# Editing a helical minibinder against a DUF4398 domain protein

## The starting design

The starting design was a helical minibinder of 69 residues, and its target was a DUF4398 domain-containing protein from Leptospirillum ferriphilum.

Target sequence: MGEVCRRGGVLLSMILLIFSGCAQTESLAGNHQAARLDFQRQGKELEKKAFRDSARSEHIKAALLYSDAATLLLKAAQESSLLGNTVRVERETRLAAHDFVKASDESLKAGDFGSSQ

Starting binder: MKTEKEVTEEAKEEALRVARENGLDLAHASLVAVQTVLEVSKGHSLARQGRILKAVLAFIDEVEEKEAQ

Backbone model:
Amino acid sequence: MGEVCRRGGVLLSMILLIFSGCAQTESLAGNHQAARLDFQRQGKELEKKAFRDSARSEHIKAALLYSDAATLLLKAAQESSLLGNTVRVERETRLAAHDFVKASDESLKAGDFGSSQ
Amino acid sequence: MKTEKEVTEEAKEEALRVARENGLDLAHASLVAVQTVLEVSKGHSLARQGRILKAVLAFIDEVEEKEAQ
């Protein structure tokens, strides 16, 4: 008798969200395309704000904004998956990863800027 | 709390497992890998998350490159 609780529950929910989205593709394709574009627009707006905060040495704020931008681009990638567009899935995933790396870089700058460990 | 190496290997394995079990291409494996890194490393430093993500994506690039040969 197996214990069903919990070692992979969090990872499973992310995976289930990807596959659960497939049930919506036939009747909502136009809505998925609109959502994808809006997530990309919002992500780009946050990237611009992050860049400005970084230029003002507000590195913790910039890190959080780049992280939020990355999350929005992952949501765009999920919409591209529902649309069946694997080229966009890859592109949007890589854009999200790039912004997450930027968040990491900003976080390191905040530590170098005199923050204690 | 999992080590950086453990999270990296978990993300690689989960991405490949999901792709194999569901017939997903490498683009979707990349998406799952990024989501897994973010989820498992939630609460860790952004610096650690960034290093893990770079390693995972380099692995996906290597797999994709070998399949192109």
């Amino acid at each position: 008798m197996g214990e069903v609780c919990r070692r992979g529950g969090v990872l499973l929910s992310m995976i289930l969200l990807i596959f659960s989205g497939c049930a919506q593709t036939e009747s909502l394709a136009g809505n998925h395309q609109a959502a994808r574009l809006d997530f990309q627009r919002q992500g780009k707006e946050l990237e611009k704000k992050a860049f400005r905060d970084s230029a003002r040495s507000e590195h913790i704020k910039a890190a959080l904004l780049y992280s939020d931008a990355a999350t929005l681009l992952l949501k765009a990638a999920q919409e591209s998956s529902l649309l069946g567009n694997t080229v966009r899935v890859e592109r949007e995933t890589r854009l999200a990863a790039h912004d997450f790396v930027k968040a990491s870089d900003e976080s390191l700058k905040a530590g170098d800027f005199g923050s204690s460990q | 709390m999992k080590t950086e190496k453990e999270v990296t290997e978990e993300a690689k394995e989960e991405a490949l497992r999901v792709a194999r079990e569901n017939g997903l291409d490498l683009a979707h494996a990349s998406l799952v890998a990024v989501q897994t890194v973010l989820e498992v490393s939630k609460g860790h430093s952004l610096a650690r998350q960034g290093r893990i993500l770079k390693a995972v994506l380099a692995f996906i690039d290597e797999v994709e490159e070998k399949e192109a040969q």

All structures and binding outcomes described here came from computation, not from experimental measurement.

The binder laid its second and third helices against a helical face of the target. From helix 2, L31, V34 and L38 covered a largely nonpolar strip running from target V89 and A77 past L74 to F100, while H28 and S30 hydrogen-bonded to target S81 and E90. From helix 3, L46, A47, L53 and K54 met the stretch from target A97 to L108, and D61 formed a salt bridge with target R94.

Each variant was compared with the parent sequence, meaning the best design up to that point. Edits always refer to the binder.

## E10P, L38Y and L46V

With E10P, L38Y and L46V in place, predicted binding fell sharply. The variant could not be placed reliably on the target. In the parent, L38 had rested against target F100, and L46 against target A63 and S107. E10 had no lasting contact, but proline lacks a backbone NH and may have disrupted helix 1. Any of the three could have been responsible, and none was kept.

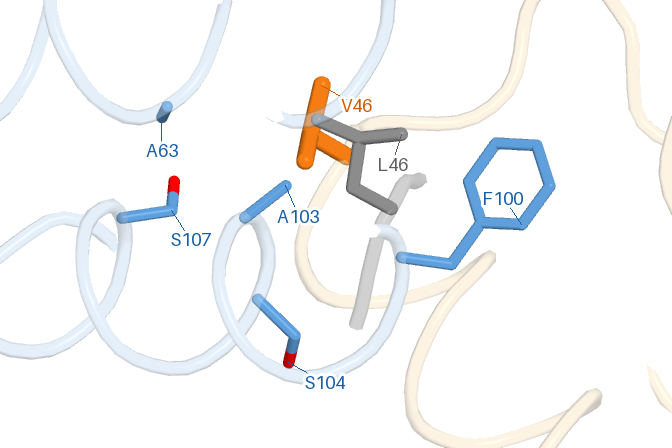
L46V is shown near target A63, F100 and S107, with the old side chain gray, the new one orange and target residues blue. Each close-up shows one of several predicted models, with close polar atoms joined by dashes; only those that persist from model to model count as bonds in the text.

## V34M and Q49R

V34M and Q49R yielded a binder predicted to grip the target far more firmly. On helix 2, V34 had touched target L74 and T93, whereas the longer, flexible methionine reached L74, A96 and A97. Alanines leave room on a helix surface, which methionine plausibly filled. On helix 3, Q49 had made no lasting contact, but arginine lay against target F100, an aromatic partner suited to its long chain and flat charged tip. The credit could not be divided, and both edits entered the parent sequence.

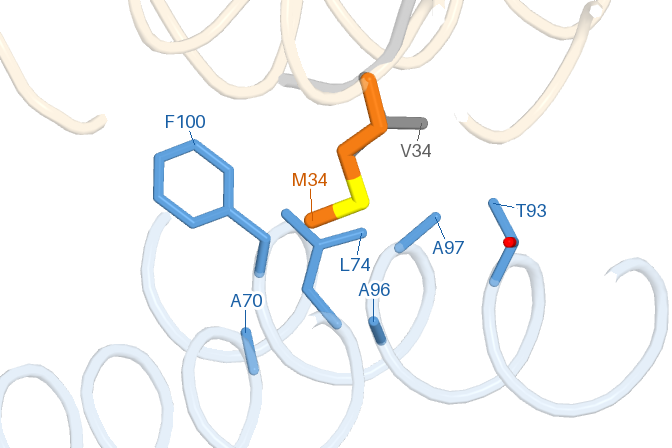
V34M is shown with target L74, T93, A96, A97 and F100.

## S30R and R48I

According to the structural model, S30R and R48I increased binding. S30, by now only grazing the target, became an arginine that formed a salt bridge with target E90, although it also approached the like charge of target R94. An unfavorable approach between binder E64 and target E90 disappeared, and binder S45 met target G114. Position 48 made no lasting contact either way. Better charge pairing may have helped, and both edits were carried forward.

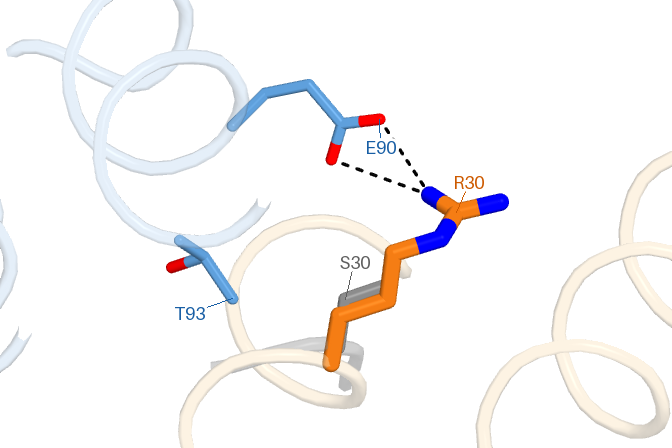
S30R is shown beside target E90 and T93, with the old binder laid onto the new pose.

## N22Y and R30H

N22Y and R30H made predicted binding essentially no different. Tyrosine gave helix 1 a new contact with target L12, while histidine traded the E90 salt bridge for a hydrogen bond to target R94. The binder shifted, and its L31 left target A77. Gains and losses may have cancelled, and the parent sequence stood.

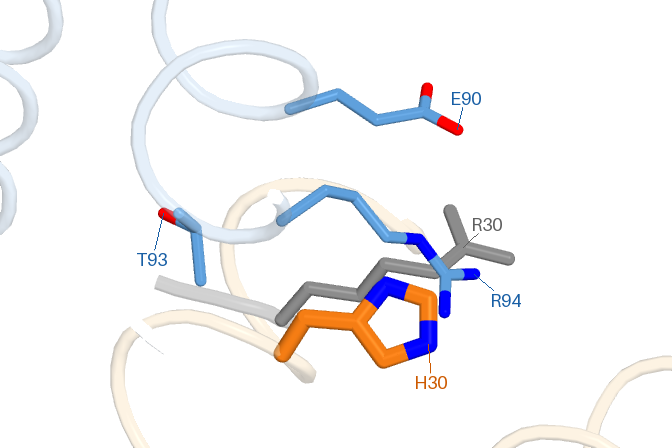
R30H is shown with target E90, T93 and R94.

## V40L, E64Y and K66E

If V40L, E64Y and K66E were made, binding would probably be improved, the model indicated. None of these positions held a lasting target contact before or after. Elsewhere, binder H28 gained target T86 and L46 gained target A63, while R30 lost its salt bridge and D25 its hydrogen bond to target T86. The contacts did not readily explain the gain. All three edits joined the parent sequence.

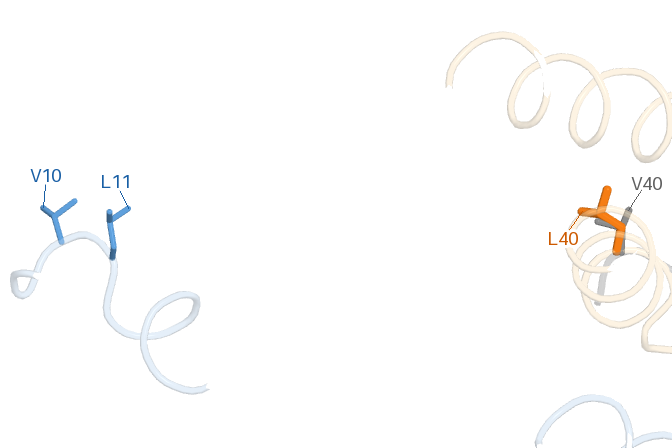
V40L is shown with target V10 and L11.

## A27L and L38I

With A27L and L38I in place, modelled binding dropped steeply. The two helix 2 positions kept their respective partners, target E90 and F100, but binder H28 and L31 both lost target V89, and H28 also lost T86. A bulkier residue at 27 may have pried that end of the helix away, although isoleucine's branching near the backbone could also have altered the fit. Neither edit was kept.

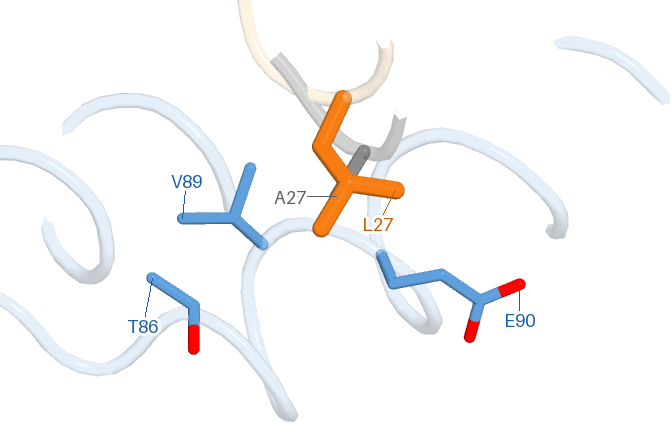
A27L is shown with target T86, V89 and E90.

## L31F and G50Q

L31F and G50Q yielded a binder expected to hold the target much less firmly. No dependable bound arrangement emerged. L31 had nestled among target L74, A77, Q78 and V89, and G50, on helix 3, had sat just within reach of target F100 and S104. Both edits added bulk where the chains ran close, so crowding was a plausible cause. The parent sequence was retained.

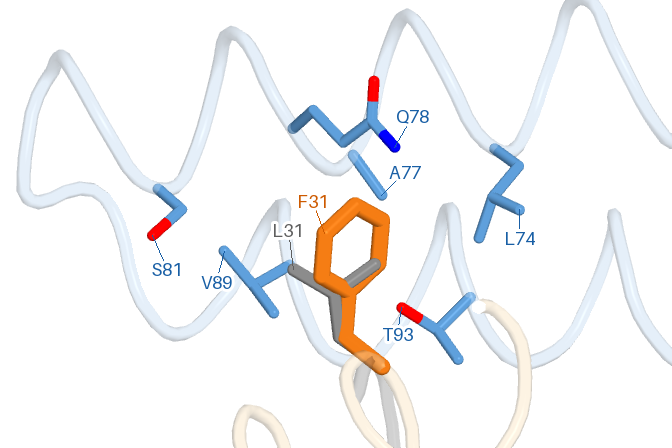
L31F is shown among target L74, A77, Q78 and V89, with the variant laid onto the earlier design's pose.

## A27R, M34Y and A47H

According to the structural model, A27R, M34Y and A47H greatly decreased binding. R27 added target T86 to its E90 contact, while binder H28 lost T86. Y34 hydrogen-bonded to the backbone of target A96 but gave up methionine's contact with F100. On helix 3, H47 lost alanine's contact with target L108, and neighboring L46 lost its backbone hydrogen bond to target S104. With losses on both helices, no single edit could be blamed, and all were dropped.

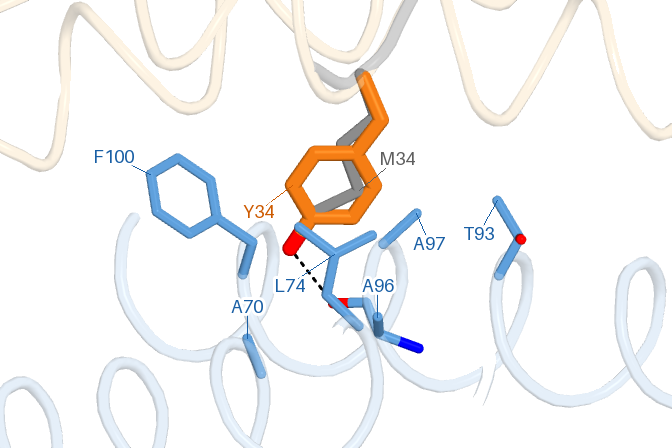
M34Y is shown with target L74, A96, A97 and F100, with the old binder laid onto the new pose.

## H28Y and R49N

H28Y and R49N made predicted binding weaker. Tyrosine still touched target S81, T86 and V89 but lacked histidine's hydrogen bond to S81, and binder L31 lost target Q78. Asparagine still reached target F100, though a shorter side chain would probably cover less of the ring. Either edit could have contributed, and the parent sequence stood.

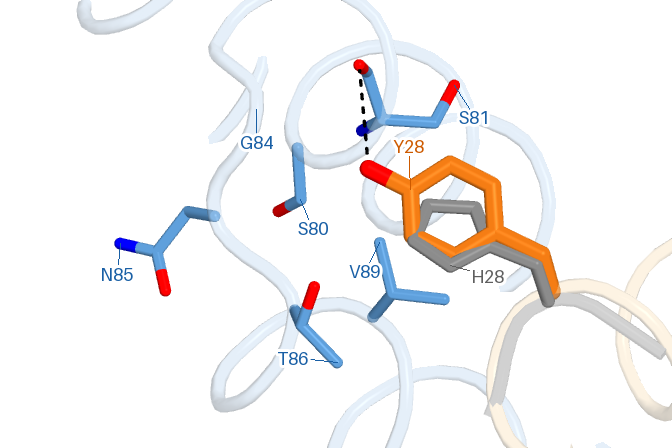
H28Y is shown with target S81, T86 and V89.

## L38M and A47Y

Had L38M and A47Y been adopted, binding would probably have been about the same. Although the binder shifted, methionine kept leucine's contact with target F100. Y47 kept both the contact with target L108 and the hydrogen bond to target S104, which came from the backbone and so needed no particular side chain. The parent sequence was retained.

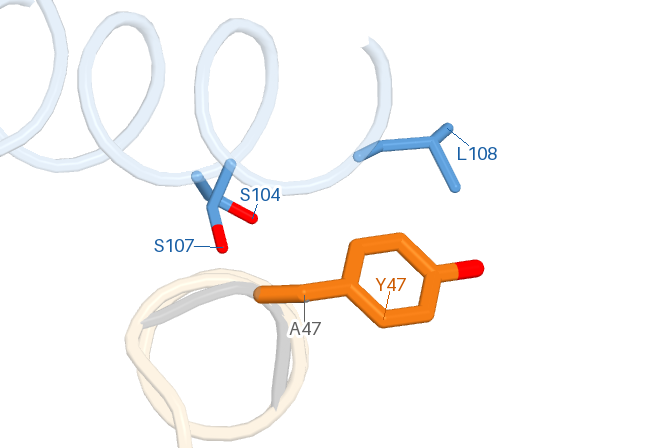
A47Y is shown with target S104, S107 and L108, with the old binder laid onto the new pose.

## D25P, L31F and G50R

With D25P, L31F and G50R in place, computed binding fell a long way. Proline removed the loop's faint contact with target T86, and F31 lost target V89. R50 reached target V101 and S104, but the binder moved and its L46 lost the hydrogen bond to S104. The larger side chains may have made room by displacing the binder. The edits were discarded.

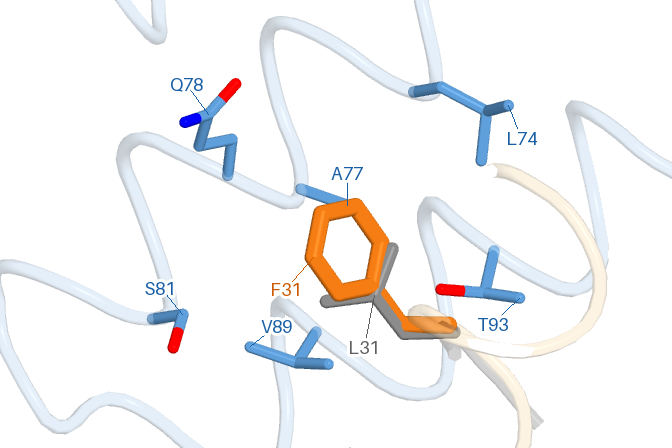
L31F is shown with target L74, A77, Q78 and V89.

## L38W and G50H

L38W and G50H yielded a binder with a far looser predicted grip. Tryptophan added target S67 to the F100 contact, and histidine pressed against target S104. The binder shifted, however, and its H28, L31 and Q35 lost target T86, Q78 and L74, respectively. Bulk around F100 seemed to cost contacts farther along helix 2, and neither edit was kept.

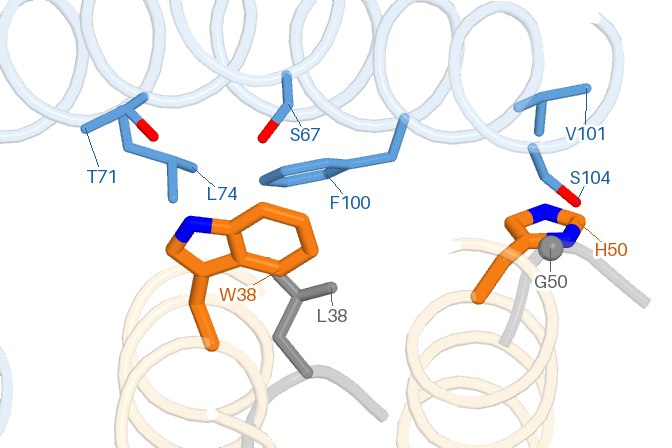
G50H and L38W are shown with target S67, F100 and S104.

## H28L and M34Y

According to the structural model, H28L and M34Y left binding essentially unaffected. Leucine kept target V89 but lost T86 and the S81 hydrogen bond. Y34 again exchanged the F100 contact for a hydrogen bond to the backbone of target A96. Tyrosine could evidently be accommodated here, suggesting that the earlier loss with M34Y involved A27R or A47H. The parent sequence stood.

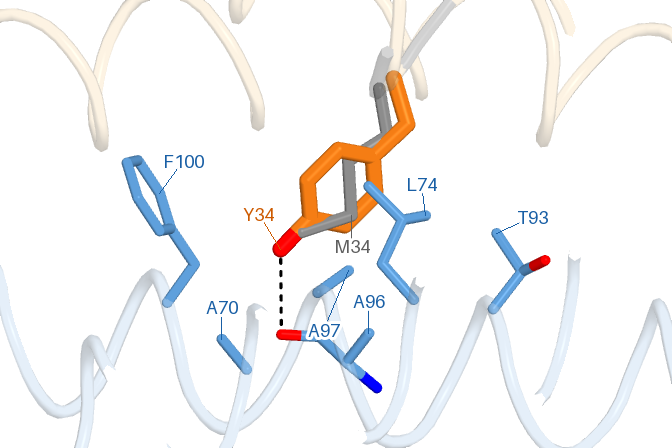
M34Y is shown with target L74, A96, A97 and F100.

## H28R and A47Q

H28R and A47Q made no appreciable difference to predicted binding. Arginine hydrogen-bonded to target S81 and T86 but left V89. Glutamine preserved alanine's interactions, touched target S107 and F113, and hydrogen-bonded to the S107 backbone. Polar groups must shed water to form such bonds, which may explain the lack of benefit. The edits were not carried forward.

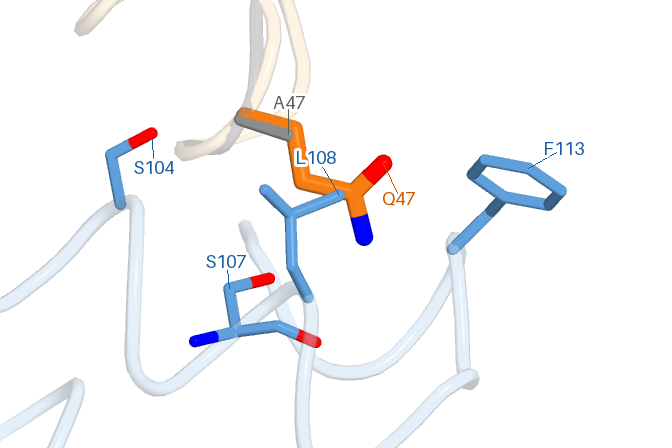
A47Q is shown with target S104, S107, L108 and F113, with the old binder laid onto the new pose.

## H28K and L31I

If H28K and L31I were made, binding would probably be severely compromised. Lysine only brushed target S81, and isoleucine lost target L74, as did binder Q35. Binder R30 regained its salt bridge with target E90, again near R94, without rescuing the variant. Since other replacements at 28 had been tolerated, the altered shape at 31 was the likelier cause. Both edits were dropped.

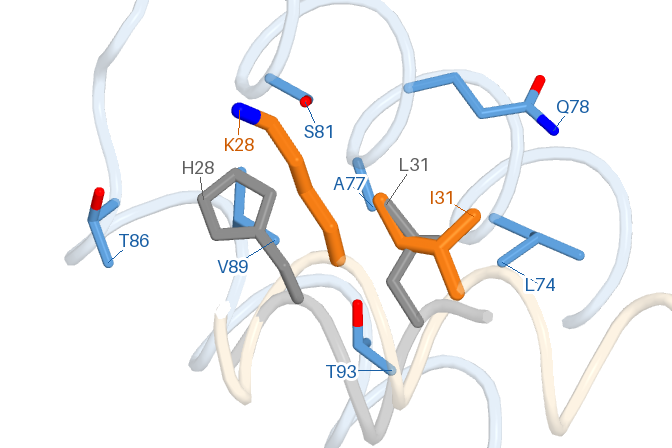
L31I and H28K are shown with target L74, A77, Q78, S81 and V89.

## D25N and H28V

With D25N and H28V in place, predicted binding stayed level. Asparagine skimmed target T86 as aspartate had. Valine made only faint contact with target S81 and V89, implying that histidine's hydrogen bond was dispensable. The parent sequence was retained.

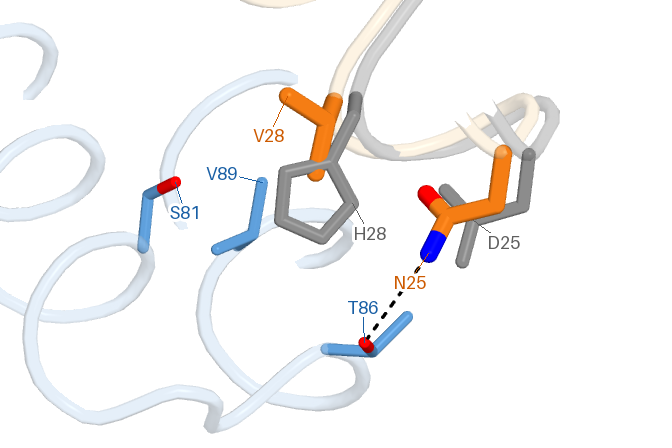
H28V and D25N are shown with target S81, T86 and V89.

## L31F and G50P

L31F and G50P yielded a binder modelled as holding the target far less firmly. F31 gained target I18 but again lost V89, while P50 pressed against target F100 and S104. The binder shifted, and its A47 lost the backbone hydrogen bond to S104. Proline may have distorted helix 3, besides adding bulk. Neither edit was kept.

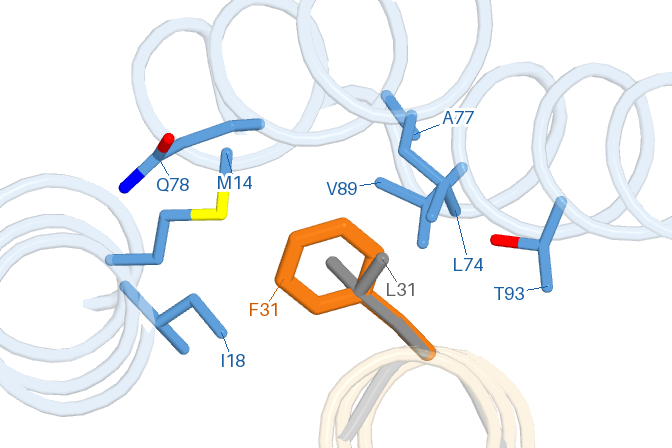
L31F is shown with target I18, L74, A77, Q78 and V89, with the old binder laid onto the new pose.

## The resulting design

The best design carried S30R, V34M, V40L, R48I, Q49R, E64Y and K66E. Its interface was modelled with confidence, and its predicted binding far exceeded that of the starting design.

Final binder: MKTEKEVTEEAKEEALRVARENGLDLAHARLVAMQTVLELSKGHSLAIRGRILKAVLAFIDEVYEEEAQ

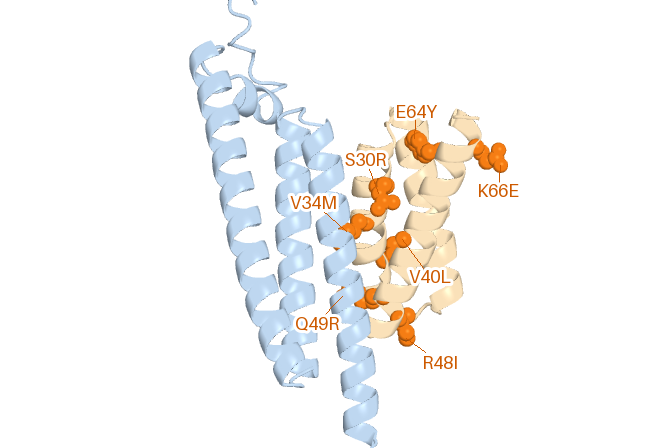
The whole final complex is shown with the target pale blue, the binder pale orange and side chains that differ from the start as orange spheres.

## What this target wants from a binder

The predictions favored close nonpolar coverage of the strip from target V89 through L74 to F100. On binder helix 2, this meant leucine at 31, methionine at 34 and leucine at 38, with tyrosine tolerated at 34 and methionine at 38. On helix 3, L46, R49 and L53 surrounded target F100, while the backbone at 46 and 47 hydrogen-bonded to target S104. The largest gain came when M34 and R49 arrived together.

The edges appeared more forgiving. Variants with leucine, arginine or valine at 28, or tyrosine or glutamine at 47, held level, and the salt bridge from binder R30 to target E90 was not essential.

The predictions disfavored enlarging binder A27 or G50, replacing L31 with phenylalanine or isoleucine, and placing an aromatic residue or isoleucine at 38. These edits always had companions, and L31F always accompanied a change at 50, so their individual costs remained uncertain. Overall, the models favored side chains that filled available space while leaving both helices seated.